# Nanobody mutations against an Xre/MbcA/ParS-like antitoxin

The target is an antitoxin Xre/MbcA/ParS-like toxin-binding domain-containing protein from Pseudomonadota.

Target sequence: MTKKSELELRIDELQILAIETFGTKTMADAWLHKENFALGATPISMAESESSLEEVKKVLSAISYGGVV

Starting nanobody, numbered sequentially along the chain: EVQLLESGGGLVQPGGSLRLSCAASGFTFTNQLDSWVRQAPGKGPEWVSGIIIGNGNTYYARSVKGRFTISRDNSKNTLYLQMNSLRAEDTAVYYCARFTPGFLTTNDVDAPLYRGQGTLVTVSS

Backbone model:
């Protein structure tokens, strides 16, 4: 069993947070792979660094703060 | 009833700066995304930037990140957009608009809760 990379760990974290936000893996995966205008990228691609991951976390927090659409 | 009124548009040369204002009246919910949307001639609307009223978190479209700064003066219920390093492709009518946080899920730029009438920005030499 190989050790997960930092990228893989950030992706795992993002997937967990998105599932918590949207309630299902299906909705989370759809959101993660769609370009988001507020991020200027797909959310999953922003796991490439800690700073860009923090931007996605801010978006997820804002969605949770106002509820799901 | 919420009313939004933009001002500050004009003609500016490439590389120049402008500051837009959006005066709001009426009730304000802290979870709303106070935003700028622009529409260039012959194109669909493009969401530019937003700020969550209650916590001040800011968000930017890729095309403007690093050049534009959104801010809000809560005591005046006024939204601002500082536009620096302007380019010809920034030419558009700029609208202030308020969205639910659902925009961050859906990208539905055509469904603001409220939108102003717009202010024209022309970037031309």
């Amino acid at each position: 069993m190989t050790k997960k990379s930092e990228l893989e760990l950030r992706i795992d974290e993002l997937q967990i947070l998105a599932i918590e936000t949207f309630g299902t893996k299906t909705m989370a995966d759809a959101w993660l792979h769609k370009e988001n205008f507020a991020l200027g990228a797909t959310p999953i691609s922003m796991a490439e660094s800690e700073s860009s991951l923090e931007e996605v976390k801010k978006v997820l927090s804002a969605i949770s703060y106002g509820g799901v659409v | 009833e919420v009313q939004l009124l933009e001002s500050g548009g004009g003609l500016v040369q490439p590389g120049g700066s402008l500051r837009l204002s959006c005066a709001a009246s009426g009730f304000t919910f802290t979870n709303q995304l106070d935003s700028w949307v622009r529409q260039a001639p012959g194109k669909g609307p493009e969401w530019v930037s937003g700020i969550i009223i209650g916590n001040g978190n800011t968000y930017y479209a890729r095309s403007v990140k690093g050049r534009f700064t959104i801010s809000r003066d809560n005591s005046k219920n006024t939204l601002y957009l500082q536009m620096n390093s302007l380019r010809a492709e920034d030419t558009a009518v700029y609208y202030c608009a308020r969205f639910t946080p659902g925009f961050l899920t859906t990208n539905d730029v055509d469904a603001p809760l409220y939108r102003g009438q717009g202010t024209l920005v022309t970037v031309s030499s």

None of these binders was made or tested, so all structures and binding effects are predictions.

## Round 1: p.Asn107Leu

In the binder's CDR3 loop, p.Asn107Leu is strongly disfavored by the calculation relative to the starting design, our initial reference. Asn107 hydrogen-bonds to the backbone of target Glu35 and Phe37 and rests against Asn36 and Phe37. Leucine is similar in size, but its side chain cannot form those bonds, which may explain why no reliable binding arrangement emerges.

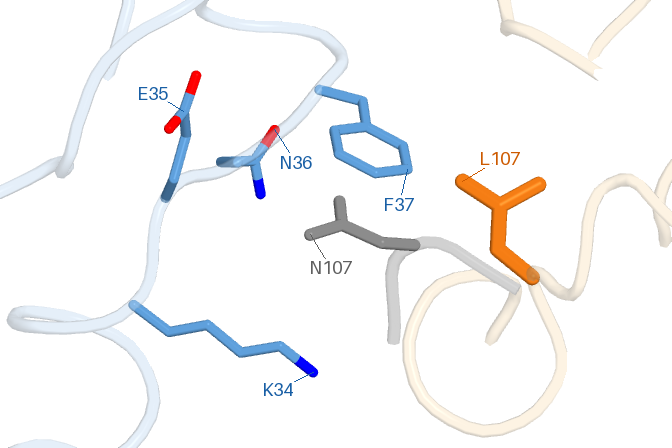
Overlaid on the reference pose, p.Asn107Leu shows the old side chain in gray, the new in orange, and target residues Lys34 to Phe37 in blue. Here and below, any dashes link polar atoms that lie close in one sampled model; the description keeps to bonds found in a majority of the models.

## Round 2: p.Leu104Ala

The calculation strongly disfavors p.Leu104Ala, also in CDR3. Leu104 nestles against Val59 and Ile63 on a target helix, while its backbone hydrogen-bonds to target Trp31 and Asn36. The variant cannot be placed with confidence, and alanine is probably too short to maintain the hydrophobic contact.

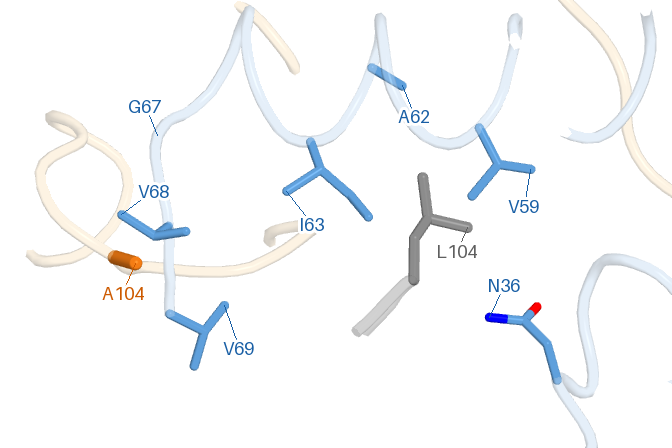
The p.Leu104Ala variant is laid onto the reference pose near target Val59, Ala62 and Ile63.

## Round 3: p.Leu104His

At the same binder position, p.Leu104His is heavily disfavored. Histidine would bring a polar ring to the nonpolar surface of target Val59 and Ile63. Burying its nitrogens without partners could be costly, though the modelled complex is too uncertain to show this.

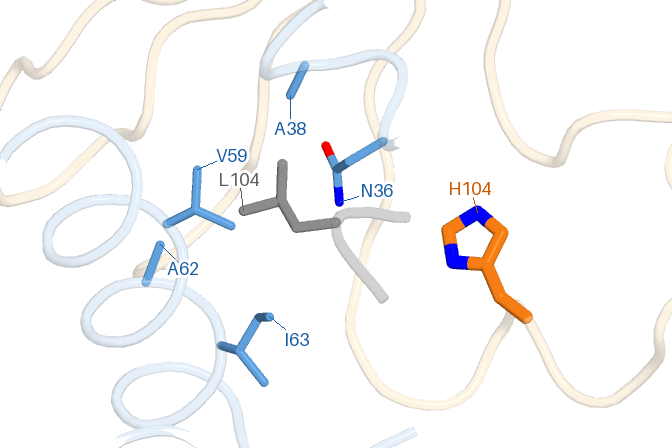
An overlay on the reference pose shows p.Leu104His beside target Ala38, Val59 and Ile63.

## Round 4: p.Asn107Asp

The CDR3 mutation p.Asn107Asp is disfavored by a wide margin. Aspartate keeps asparagine's shape but trades a hydrogen-bond donor for a negative charge. No dependable pose results, suggesting that the target backbone at Glu35 and Phe37 needs that donor.

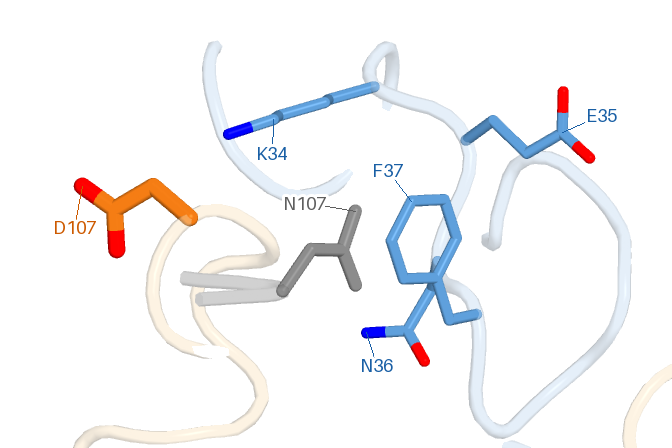
Superimposed on the reference pose, p.Asn107Asp appears with target Glu35, Asn36 and Phe37.

## Round 5: p.Tyr59His

In the binder's CDR2, p.Tyr59His is disfavored by the calculation. Tyr59 lies against target Lys58 and Val59 and hydrogen-bonds to the Lys58 backbone. The shorter histidine may not reach as far, but its contacts cannot be assigned reliably.

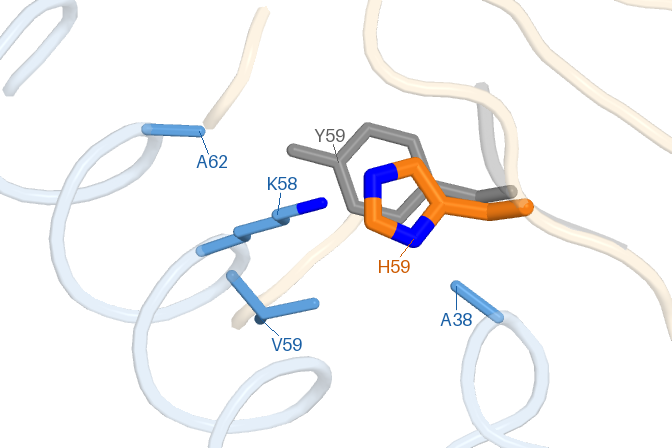
The p.Tyr59His site is shown with target Ala38, Lys58, Val59 and Ala62.

## Round 6: p.Leu104Ile

Back in CDR3, the calculation sharply disfavors p.Leu104Ile. Isoleucine matches leucine in size and hydrophobicity, yet the variant finds no convincing pose. Branching closer to the main chain may spoil the fit against target Val59 and Ile63, or strain the backbone bonds to target Trp31 and Asn36.

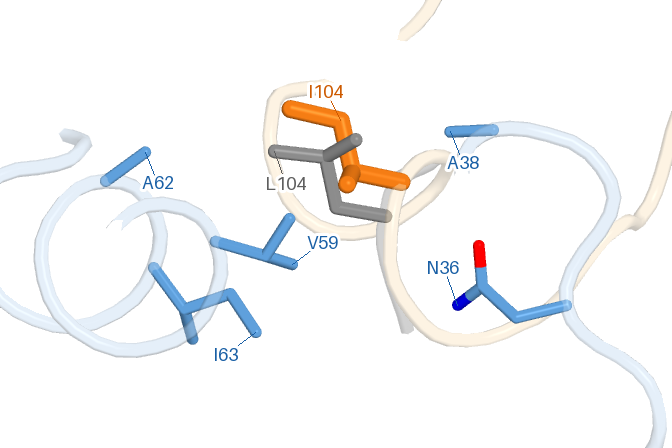
Target Asn36, Val59 and Ile63 accompany p.Leu104Ile in this view.

## Round 7: p.Pro101Ser

The CDR3 substitution p.Pro101Ser comes out disfavored. Pro101 touches target Gly66, where the lack of a side chain leaves the helix backbone accessible. Serine is more polar and flexible and may cover this spot less well, although its placement is uncertain.

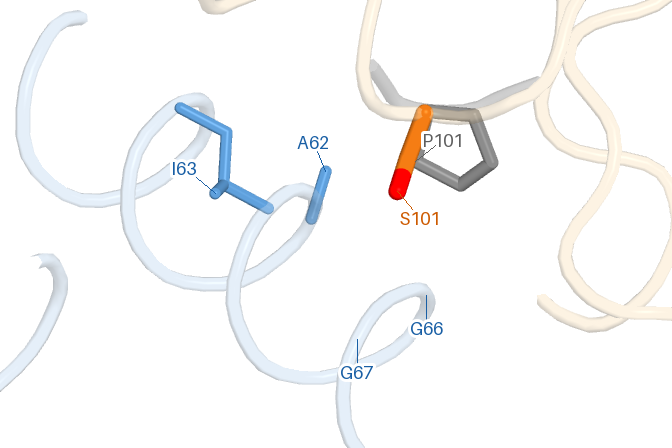
This close-up shows p.Pro101Ser with target Ala62, Ile63, Gly66 and Gly67.

## Round 8: p.Tyr59Val

The calculation disfavors p.Tyr59Val in CDR2. Valine has neither the hydroxyl to bond with the target's Lys58 backbone nor the broad ring to cover target Lys58 and Val59. Without a trustworthy pose, lost reach remains an inference, as it does for histidine.

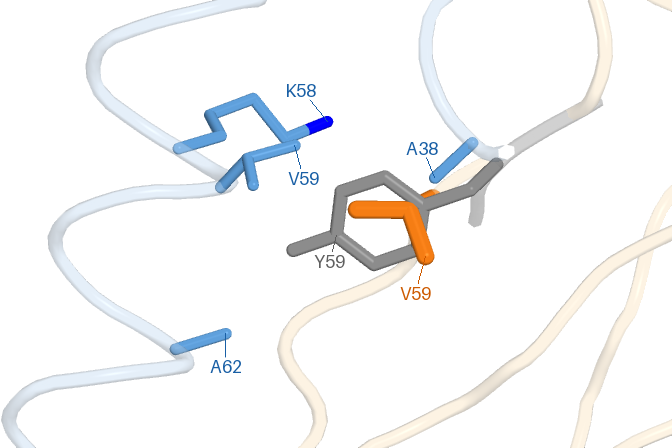
The p.Tyr59Val mutation is drawn beside target Lys58 and Val59.

## Round 9: p.Thr105Val

In CDR3, p.Thr105Val is favored by the calculation and becomes the new reference. Thr105 contacts target Phe22 and Trp31, whereas Val105 contacts target Phe22 and Ile63. Replacing a hydroxyl with a methyl preserves the shape and probably suits these hydrophobic neighbors better. Elsewhere, binder framework residue Lys65 gains a salt bridge to target Glu55, which may also contribute.

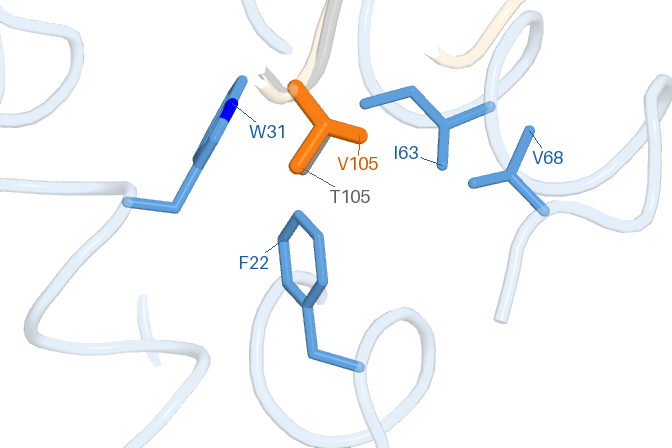
Target Phe22, Trp31, Ile63 and Val68 are shown around p.Thr105Val.

## Round 10: p.Pro101Leu

The calculation favors p.Pro101Leu, so this CDR3 mutation joins Val105 in the reference. Leu101 keeps proline's contact with target Gly66 and also reaches target Tyr65, while binder Asn31 lets go of Gly66. Together with the serine result, this suggests that nonpolar coverage matters more here than proline's rigidity.

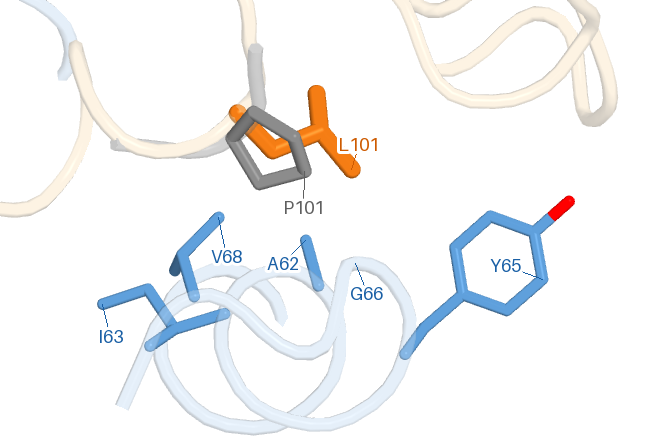
The p.Pro101Leu site appears with target Ile63, Tyr65 and Gly66.

## Round 11: p.Asn107Val

Against the updated reference, p.Asn107Val in CDR3 is strongly disfavored. Valine's side chain cannot bond to the backbone of target Glu35 and Phe37, and the complex becomes poorly defined. Leucine, aspartate and valine all lack asparagine's amide, the likely common cause.

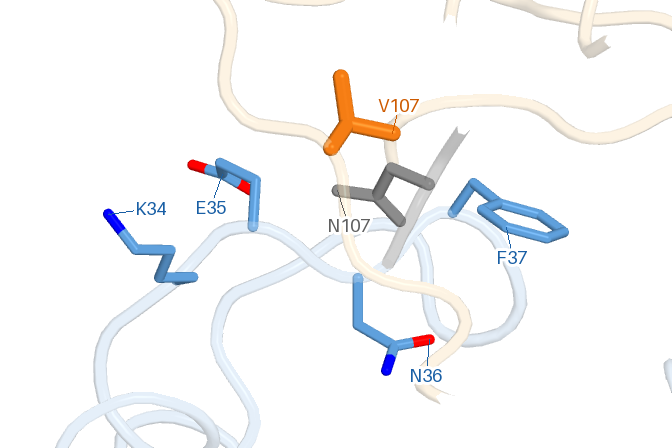
Here p.Asn107Val is shown next to target Lys34, Glu35, Asn36 and Phe37.

## Round 12: p.Leu104Phe

The CDR3 mutation p.Leu104Phe is about neutral in the calculation, and the reference keeps leucine. Phe104 preserves the backbone bonds to target Trp31 and Asn36 and the contacts with Val59 and Ile63, adding target Ala38 and Ala62.

Binder Ile52 also picks up target Ala62 and Tyr65. However, binder Tyr59 loses target Ala38, and binder Arg62 loses both its hydrogen bond and its packing with target Gly40. The gains and losses plausibly cancel.

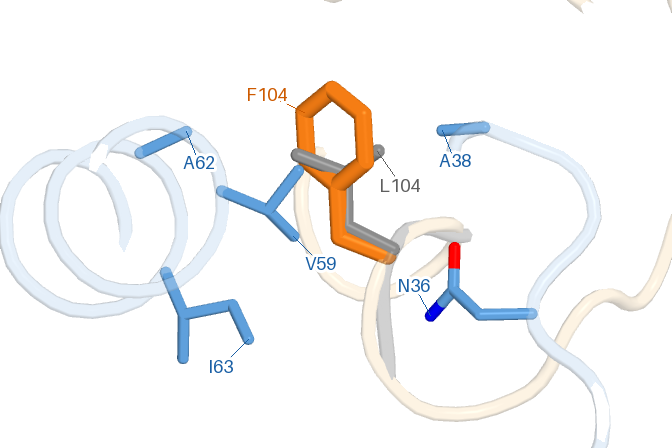
The view of p.Leu104Phe includes target Ala38, Val59, Ala62 and Ile63.

## Round 13: p.Tyr59Asp

In CDR2, p.Tyr59Asp is heavily disfavored by the calculation. In the current reference, Tyr59 sits against target Ala38 and Val59, both nonpolar. The variant has no well-defined pose, but removing the ring and placing a charge beside that surface is probably a double penalty.

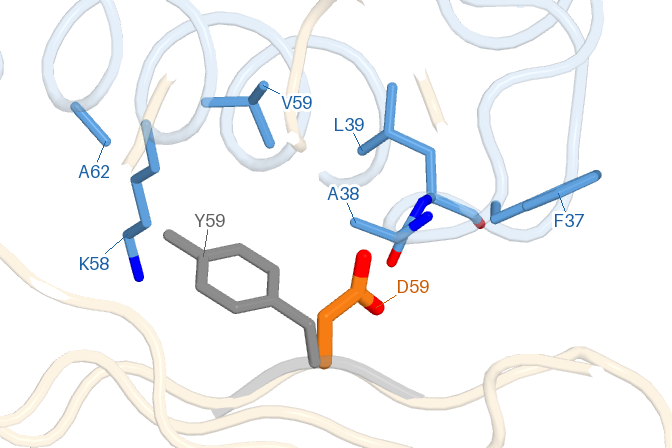
Laid onto the reference pose, p.Tyr59Asp is shown with target Ala38, Lys58 and Val59.

## Round 14: p.Phe103Met

The calculation disfavors p.Phe103Met, in CDR3, by a large margin. Phe103 leans on target Phe37, whereas Met103 makes no consistent contact with the target. A flexible chain seems a poor substitute for ring-to-ring packing. Binder Ile52 gains contacts with target Ala62 and Tyr65, and binder Tyr59 regains its bond to the target's Lys58 backbone, but these do not compensate.

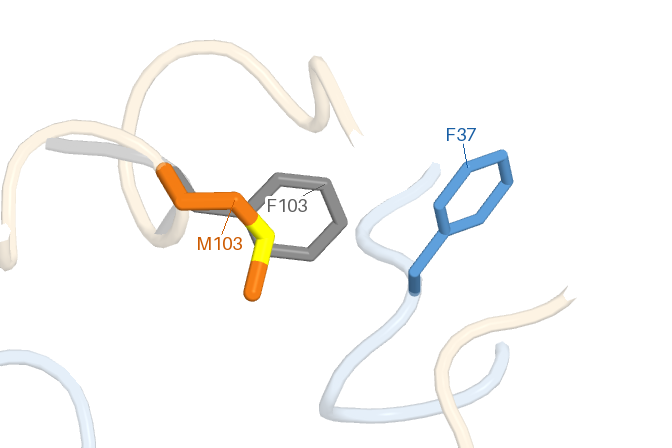
Target Phe37 is drawn alongside p.Phe103Met.

## Round 15: p.Leu104Trp

With p.Leu104Trp in CDR3, the design is strongly disfavored. The space beside target Val59 and Ile63 accepts leucine or phenylalanine, but tryptophan yields no credible arrangement. Its double ring may simply be too large.

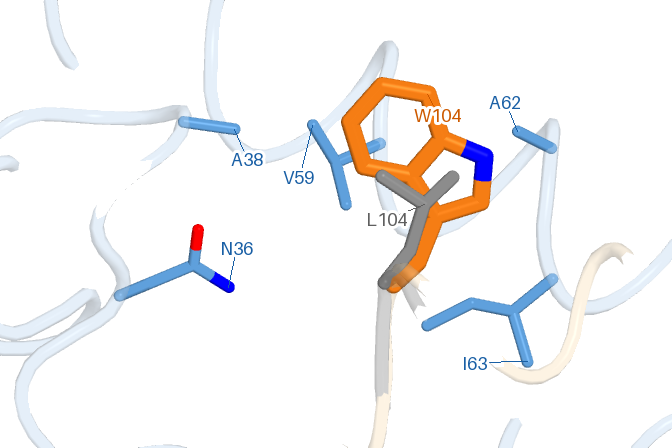
This view shows p.Leu104Trp with target Asn36, Ala38, Val59 and Ile63.

## Round 16: p.Asn57Asp

The CDR2 mutation p.Asn57Asp is favored by the calculation and enters the reference. Asn57 has no lasting target contact, while Asp57 settles against target Lys58. Attraction between their opposite charges is a reasonable explanation, although the model shows packing rather than a salt bridge.

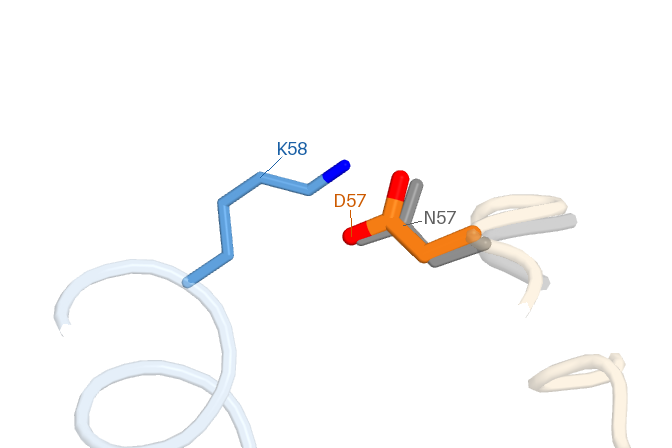
The p.Asn57Asp mutation is pictured with target Lys58.

## Combining p.Asn57Asp, p.Pro101Leu and p.Thr105Val

The best design in the series carries these three mutations. The calculation strongly favors it over the start, and its interface is predicted with confidence.

Final sequence: EVQLLESGGGLVQPGGSLRLSCAASGFTFTNQLDSWVRQAPGKGPEWVSGIIIGNGDTYYARSVKGRFTISRDNSKNTLYLQMNSLRAEDTAVYYCARFTLGFLVTNDVDAPLYRGQGTLVTVSS

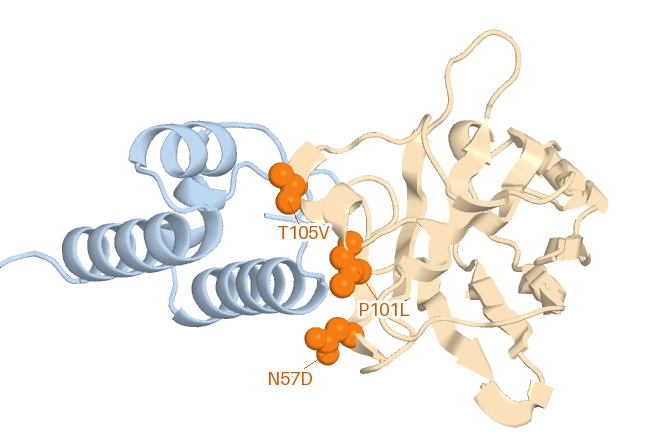
The whole final complex shows the target in pale blue, the binder in pale orange, and side chains that differ from the start as orange spheres.

## What this target wants from a binder

The predictions favor an interface built around CDR3. Binder position 107 calls for asparagine, whose amide bonds to the target's loop backbone, and position 103 prefers phenylalanine against target Phe37. Position 104 needs a well-fitting hydrophobic side chain against target Val59 and Ile63, with leucine and phenylalanine about equal. Nonpolar residues are also preferred nearby: valine at binder position 105, facing target Phe22 and Ile63, and leucine at 101, facing target Tyr65 and Gly66.

In CDR2, the predictions favor tyrosine at 59 and aspartate at 57, beside target Lys58. The binder framework adds modelled contacts from Trp47 to target Phe37 and Ala38, plus salt bridges from Arg62 to target Glu35 and from Lys65 to target Glu55, though no mutation probes their importance.

The binder changes to avoid, according to the calculation, are removing the amide at 107, putting methionine at 103 or serine at 101, and shortening Tyr59, especially to aspartate. At 104, side chains that are tiny, polar, branched next to the backbone or as bulky as tryptophan are all predicted to bind much less well.